Design review of a minibinder against an Algoriphagus yeomjeoni HPt domain-containing protein

The target is an HPt domain-containing protein from Algoriphagus yeomjeoni, and the sequence used here may be one domain of it. Its site is mostly helical, with aromatic and aliphatic side chains interspersed with charged ones.

Target sequence: MDTKLTNHKKSQTIVHEILNEPVGKVYFFKIVFNFMKRVTNVLFTFNTLFHPIMYQSISEQSIYQFFGEDEPEMIKEMIEIILETNIKDLTELDKFHKLNDFPTIKKRCHKAKPSMSYIGAQKTRKLLEEMENNPNDFQVLNIDLQTQLSAIEKELNKFLETLN

Starting minibinder, 73 residues: EEEEDPLERFIIRFLRRKLPRLRRLVREARRRGLSDDEIEIIIIIYGGRAIPIYYLFYDDDDEDIFEAFFRLI

Predicted complex (target, then binder):
């Protein structure tokens, strides 16, 4: 009639079944995870400075660190989407500038920023943010943007070839 | 036939393919009555790179990114 151990196991089983970790360890991992997000960004920058081996504008390491190496067909699909949407949309900005359609320019720059992060094109991401916030500087900034986009497009197509 | 952002659709599909174990864990935690704080811990431990991918895509939104991620899974 004594169920002394069952009540303790039931309480611990609920926590262990779902988390399989002590509560204090779980909070430690949350803090470490947020810190590792910051360190990961620094490590991306540091690696680019030391080994700009195959690509100057994009980062193969960034692509694989976000999406993994185990599904190259999905990486191929993402890159094709980026080329056909974000890159294509950004090559057309001058026609909207001639129409004084600055809202469209701002929207296209804003929308392309995540894709630049995924492919490791941080210089271009920063330029898009600058163009989004400084419409009066469009003509100077867009010359630089189109140069960077041409390099990105060439490098993305080269990267696609490595995926078979 | 909806005109949606193709990159957004890709990101959602990628995340859903990578996290089937996480979806089962979160559903079971909800069934057992765990709080949102407890479920957040489960997501952090088992979500891996999904959180940075999702956060980068929605970073400039005013929406609660974590709440929206909950709805995804």
């Amino acid at each position: 009639m004594d169920t002394k151990l069952t009540n303790h196991k039931k309480s611990q089983t609920i926590v262990h079944e779902i988390l399989n970790e002590p509560v204090g360890k779980v909070y430690f991992f949350k803090i470490v995870f947020n810190f590792m997000k910051r360190v990961t960004n620094v490590l991306f920058t540091f690696n680019t400075l030391f080994h700009p081996i195959m690509y100057q504008s994009i980062s193969e390491q960034s692509i694989y660190q976000f999406f993994g190496e185990d599904e190259p067909e999905m990486i191929k699909e993402m890159i094709e989407i980026i080329l056909e949407t974000n890159i294509k949309d950004l090559t057309e900005l001058d026609k909207f500038h001639k129409l004084n359609d600055f809202p469209t320019i701002k929207k296209r720059c804003h929308k392309a920023k995540p894709s630049m992060s995924y492919i490791g094109a941080q210089k271009t991401r920063k330029l898009l943010e600058e163009m989004e916030n400084n419409p009066n500087d469009f003509q100077v900034l867009n010359i630089d943007l189109q140069t960077q986009l041409s390099a990105i497009e060439k490098e993305l197509n080269k990267f696609l070839e490595t995926l078979n | 036939e909806e005109e949606e952002d193709p990159l957004e659709r890709f990101i959602i599909r990628f995340l859903r393919r990578k996290l089937p174990r996480l979806r089962r864990l979160v559903r079971e935690a909800r069934r057992r009555g765990l709080s949102d704080d407890e479920i957040e811990i489960i997501i952090i431990i088992y979500g891996g790179r999904a959180i940075p991918i999702y956060y980068l895509f929605y970073d400039d939104d005013d929406e609660d990114i974590f709440e929206a991620f909950f709805r995804l899974i």

At the start, binder helix 1 lies against target F67, M74, M78, I81 and Y118, and forms salt bridges with target D70, E71 and E77. Binder helix 3 runs from target I18 and V26 past F33 and F66 to P114. All structures and changes in binding described here come from computation, not measurement. Mutations are always in the binder, and each mutant is compared with the parent sequence, meaning the best design up to that point.

The E38V mutant is predicted to bind the target about as well as the parent sequence, and is not kept. Neither glutamate nor valine at this helix 3 position holds a steady contact with the target, which may explain the tolerance. Binder I44 loses its packing on target K30 at no evident cost.

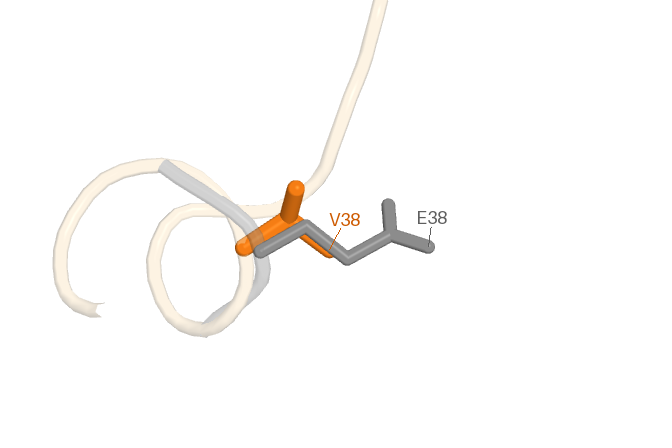
E38V with the old binder laid onto the new pose, the old side chain gray and the new one orange; target residues, blue in close-ups, are too distant to be drawn here. Each close-up shows one of several predicted models, with close polar atoms joined by dashes; only those that persist from model to model count as bonds in the text.

Against the target, F14A performs far worse in the prediction than the parent sequence. Binder F14, in helix 1, rests against target F67 and M74, and with alanine there the binder cannot be placed with confidence. Removing the ring probably leaves a gap in an important hydrophobic cluster.

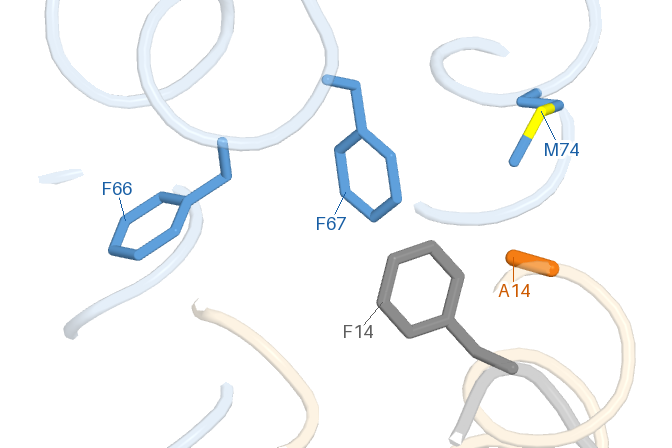
F14A with target F66, F67 and M74.

For P6S, the computed effect on binding is unfavorable. The proline, at the start of helix 1, packs against target T85, whereas serine only grazes target I81 and T85. Binder I42 also loses target I18. A small polar residue may cover this surface less well, and may hold the helix end less firmly than the proline ring.

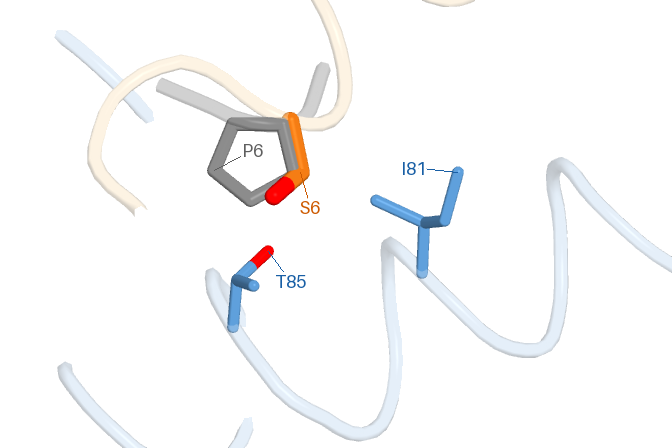
P6S with target I81 and T85.

Predicted binding strength for L7F+I41L+I42V+R49I is far lower than for the parent sequence. In the parent, L7 in helix 1 touches target S115. In helix 3, I41 and I42 meet target V26 and I18, while R49 hydrogen bonds to the backbone of target Q65. The mutant has no reliable pose. Crowding by the phenylalanine and loss of the arginine's hydrogen bond are plausible causes, but the four mutations cannot be separated.

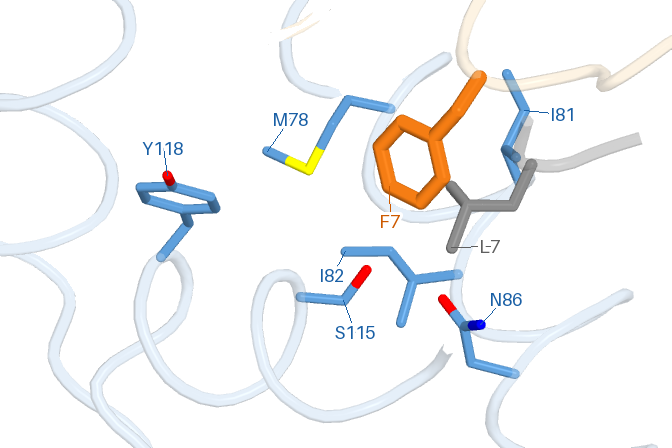
L7F with target M78, I81, I82, N86, S115 and Y118.

Once G48P is in the sequence, affinity is expected to be lower. The glycine brushes target F33, and proline makes no lasting contact. Binder I42, I44 and D60 lose their packing on target I18, K30 and H110, respectively. Proline lacks the backbone amide hydrogen that helices rely on, so these scattered losses may reflect a distorted helix 3.

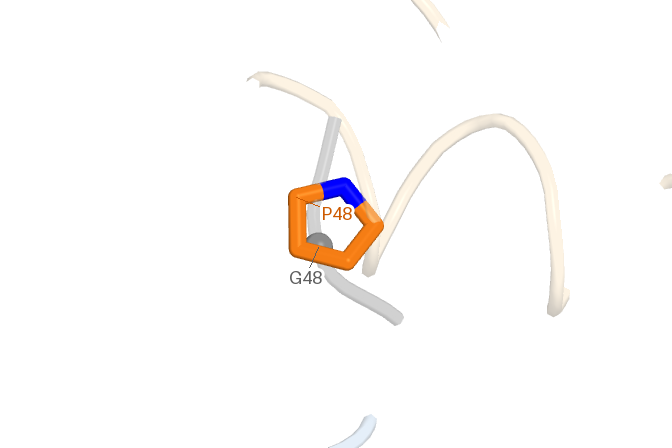
G48P with the old binder laid onto the new pose and no target residue near enough to draw.

The L56A mutant is predicted to keep roughly the affinity of the parent sequence, and is not carried forward. Leucine at this helix 3 position lies against target F66 and Y118, while alanine reaches only F66. The extra reach of leucine appears dispensable.

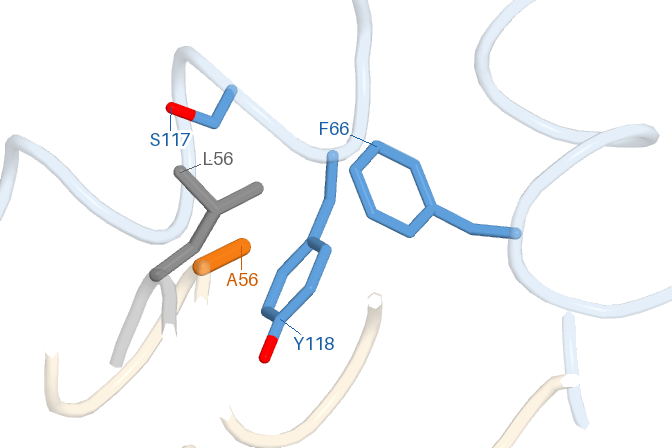
L56A with target F66, S117 and Y118.

All told, the Y54I mutant is predicted to bind more strongly, and it becomes the parent sequence. Neither side chain at this helix 3 position steadily touches the target. Elsewhere, binder L7 gains packing on target Y118, and binder R17 and K18 on target E71, while binder I42 and I44 lose target I18 and K30. The benefit may be indirect, through how the helices sit together, since local contacts do not explain it.

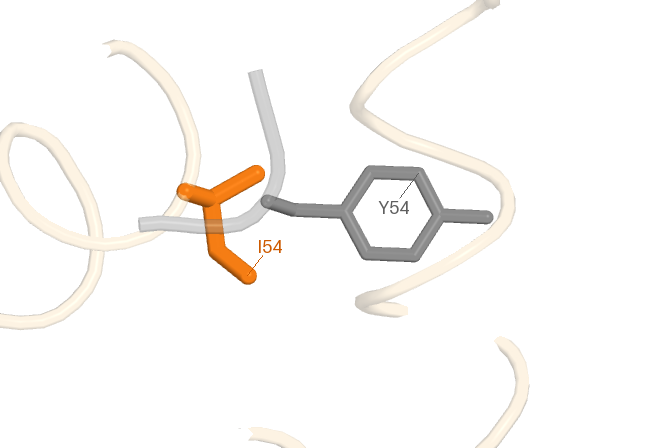
Y54I, with no target residue near enough to draw.

In the prediction, F57Q performs about on par with the parent sequence, which stays unchanged. The phenylalanine in helix 3 packs against target P114 and Y118. Glutamine keeps the first contact and hydrogen bonds to the tyrosine, apparently an even trade. Binder E3 also gains a salt bridge to target K107, while binder K18 stops packing on target E71.

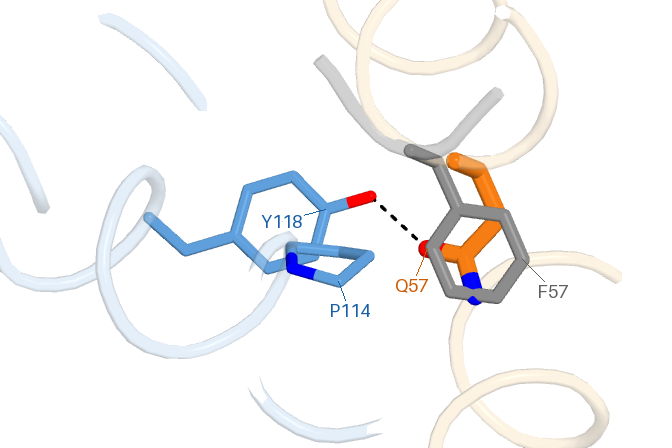
F57Q with target P114 and Y118.

The computed effect of P52Q on binding is roughly neutral, and the mutant is set aside. In the current parent, this helix 3 proline lies against target F44. Glutamine only skims target T40 and F66, and the binder shifts on the site, suggesting that the proline's contact is not essential.

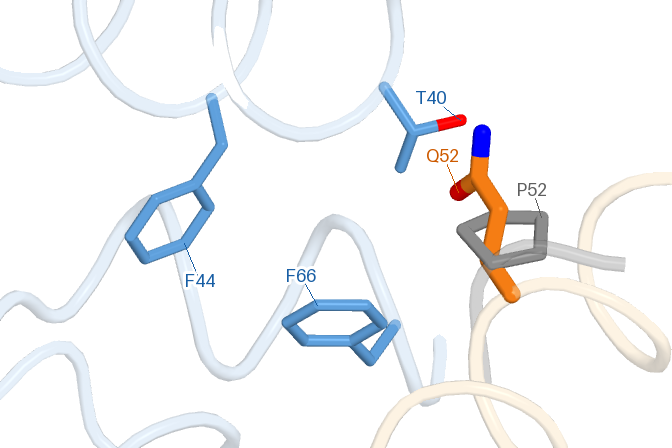
P52Q with target T40, F44 and F66.

Modelled binding strength for D59I is higher than for the parent sequence, so it is carried forward alongside Y54I. The aspartate in helix 3 forms a salt bridge with target R125, which isoleucine hardly reaches. Binder D60 gains packing on target K113, and binder K18 loses its packing on target E71. Removing one charge from a run of acidic residues may ease repulsion within the binder enough to outweigh the lost bridge.

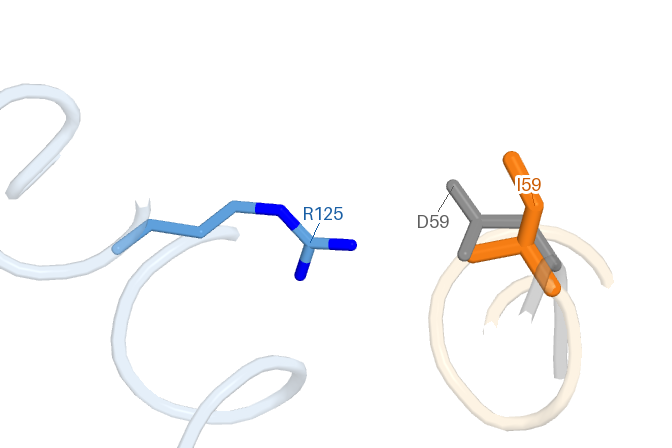
D59I with target R125.

With F10W+R32K+P52Q+L56T in the sequence, affinity is predicted to be higher, and all four mutations join the parent sequence. In helix 1, F10 packs against target M74, E77, M78 and I81. Tryptophan keeps these, reaches target F67, and donates a hydrogen bond to the backbone of target M74, which a phenyl ring cannot do. In helix 3, L56 by now touches only target F66, whereas threonine also meets target P114 and Y118.

The other two mutations are more peripheral. In helix 2, R32 has no steady contact and lysine just reaches target I14. Binder position 52 trades a glancing contact with target T40 for one with F33, still brushing target F66. Elsewhere, binder E38 gains a hydrogen bond to target S11, and binder I11 loses target F67. Tryptophan offers an attractive explanation for the gain, but no mutant isolates it.

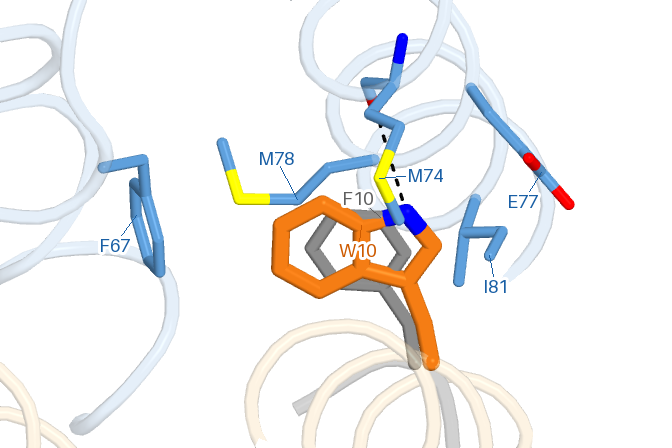
F10W with target F67, M74, E77, M78 and I81.

The D5L+R13Y+K18Q+E40D mutant is expected to lose a great deal of affinity. In the parent, loop residue D5 lies against target K111. Binder R13 and K18 in helix 1 and E40 in helix 3 form salt bridges with target E77, D70 and K30, respectively. The mutations remove three charges and shorten the side chain bearing a fourth, and no dependable pose results. Charge pairing probably matters here, though no single pair can be blamed.

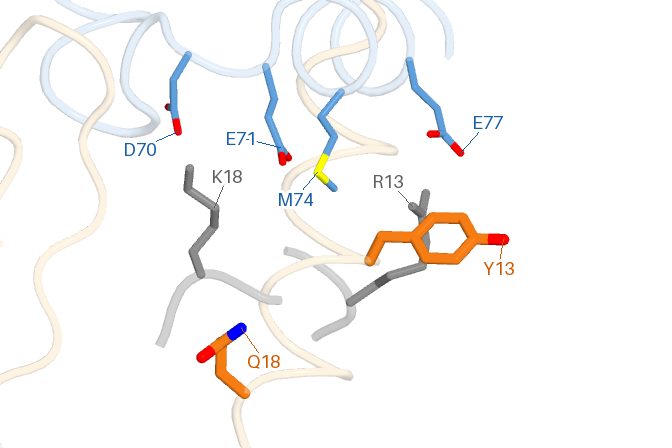
K18Q and R13Y, with the mutant laid onto the earlier design's pose, beside target D70, E71, M74 and E77.

Overall, the R17I mutant is predicted to bind more weakly. The arginine in helix 1 packs against target E71 and M74 and forms a salt bridge with that glutamate, while isoleucine keeps only the methionine contact. Binder E38 also loses its hydrogen bond to target S11, and binder I42 and Y46 leave target L19. New packing of binder K18 on target E71 and binder F66 on target F33 does not compensate. The position seems to favor a long side chain with a positive tip.

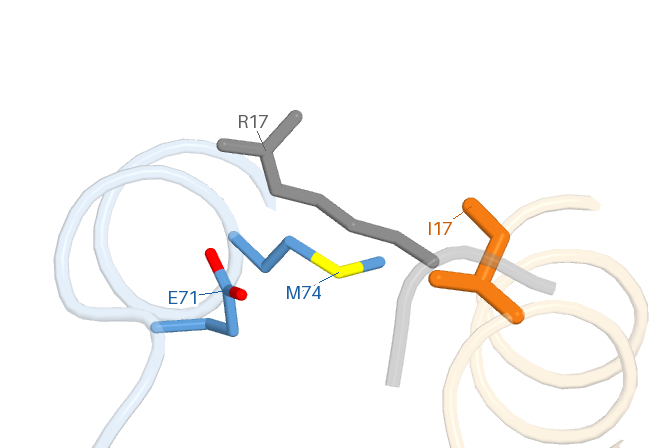
R17I with target E71 and M74.

Made in the current parent sequence, F57Q is computed to perform about on par with it, and is not kept. This time glutamine gives up the packing on target P114 while hydrogen bonding to target Y118. The pose moves, bringing binder L7 onto target I82 and binder I11 onto target F67. Binder R17 and L34 lose packing on target E71 and I14, and binder E38 its bond to target S11. Gains and losses appear to cancel.

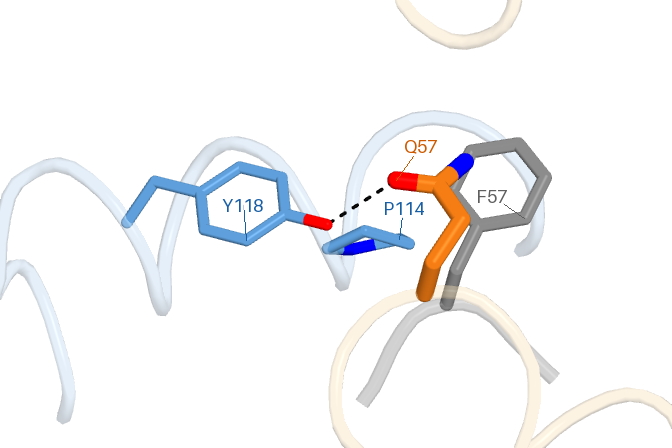
F57Q with target P114 and Y118.

For G47L, the predicted effect on binding is unfavorable. The glycine in helix 3 has no steady target contact, and leucine only grazes target I18 as the binder changes position. Binder R21 gains a salt bridge to target D70, and binder I44 and F69 settle on target V32 and F29. However, binder R17 and L34 stop packing on target E71 and I14, and binder E38 loses its hydrogen bond to target S11. The added bulk may push the binder into a poorer fit.

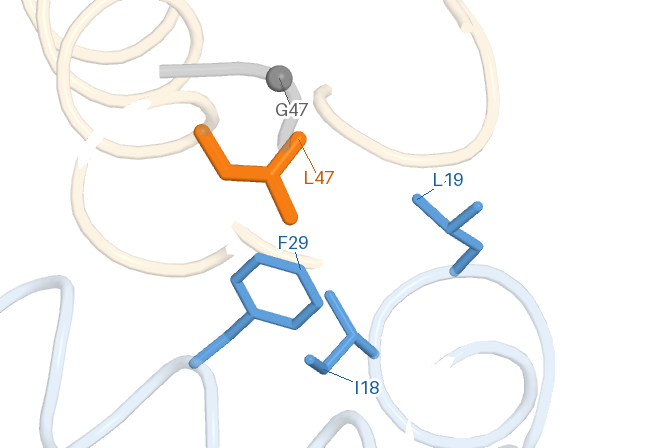
G47L with target I18, L19 and F29.

Computed binding strength for F57Y is lower than for the parent sequence. Tyrosine keeps the phenylalanine's packing on target P114 and adds target Y118, but binder L34 loses target I14 and binder E38 its bond to target S11. The contacts do not explain the result well, since glutamine here is also polar and tolerates those same losses.

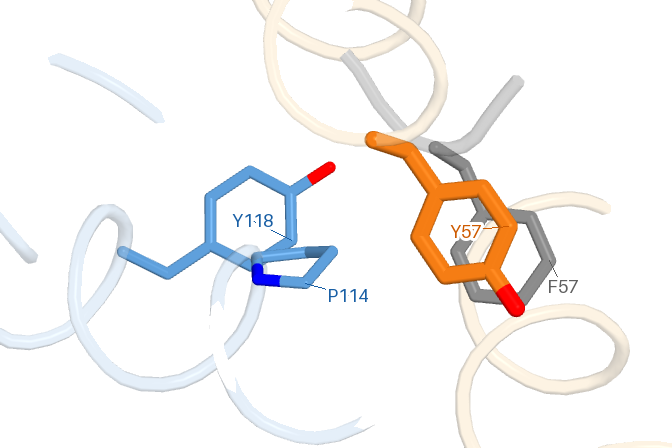
F57Y with target P114 and Y118.

Once Y46L+R49I+I51V+F57I is in the sequence, predicted affinity is far lower. All four positions lie in helix 3. Binder Y46 and I51 rest on target L19 and F33, and their smaller replacements hold no steady contact. Isoleucine at 49 cannot make the arginine's hydrogen bond to the backbone of target Q65 and only brushes target Q65 and F66. Isoleucine at 57 trades packing on target P114 for light contact with it and target Y118.

The pose shifts as well. Binder I11 and F66 gain target F67 and F29, while binder L34 and I42 lose target I14 and L19, and binder E38 its bond to target S11. Weakening several contacts along one helix probably accounts for the drop, with each mutation's share unknown.

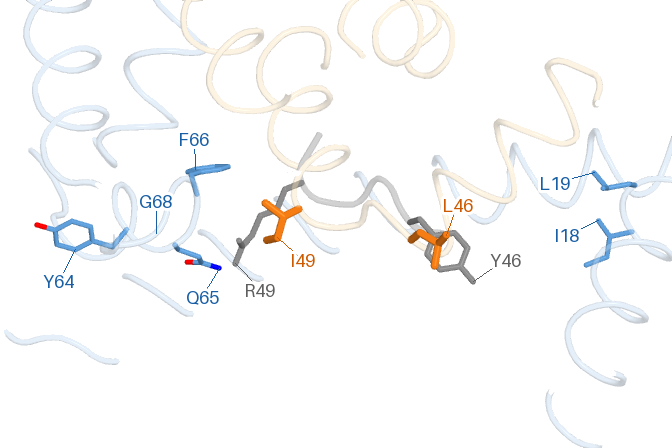
R49I and Y46L with target I18, L19, Y64, Q65, F66 and G68.

The best design overall carries F10W+R32K+P52Q+Y54I+L56T+D59I. It is predicted to bind far better than the starting design, and its interface is modelled with confidence.

Final sequence: EEEEDPLERWIIRFLRRKLPRLRRLVREARRKGLSDDEIEIIIIIYGGRAIQIIYTFYIDDDEDIFEAFFRLI

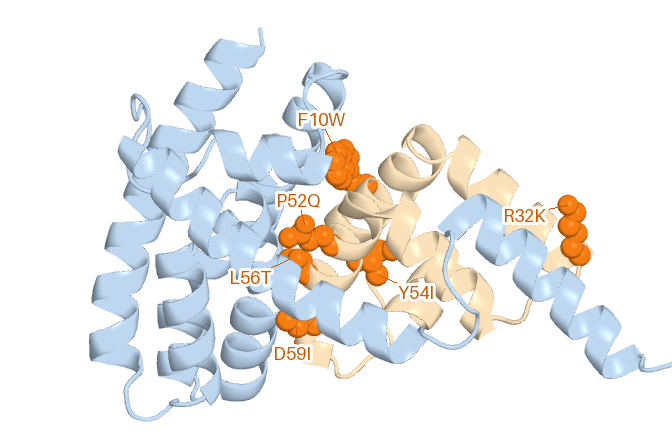
The whole final complex, with the target pale blue, the binder pale orange and the side chains that differ from the start as orange spheres.

On binder helix 1, the predictions favor large aromatic side chains over the target patch of F67, M74, M78 and I81. The evidence is direct for binder F14, while W10 is supported only as part of a group. Around them, they favor binder P6 against target T85 and binder R17 against target E71. Binder R13, K18 and E40 also appear worth keeping opposite target E77, D70 and K30, though they are tested only together.

On helix 3, the favored design sets hydrophobic I41, I42, I44, I45, Y46 and I51 against target L19, V26, F29 and F33, and bonds R49 to the backbone of target Q65. Binder I53 contacts target F66, F67 and Y118 but is untested. Binder positions 52 and 56 allow some variety, and 57 accepts phenylalanine or glutamine. Isoleucine is preferred to the starting residues at 54 and 59, despite little direct contact. The predictions argue against tyrosine at 57, leucine at 47, proline at 48, stripping the ring from 14, and giving up several charge pairs or helix 3 contacts at once.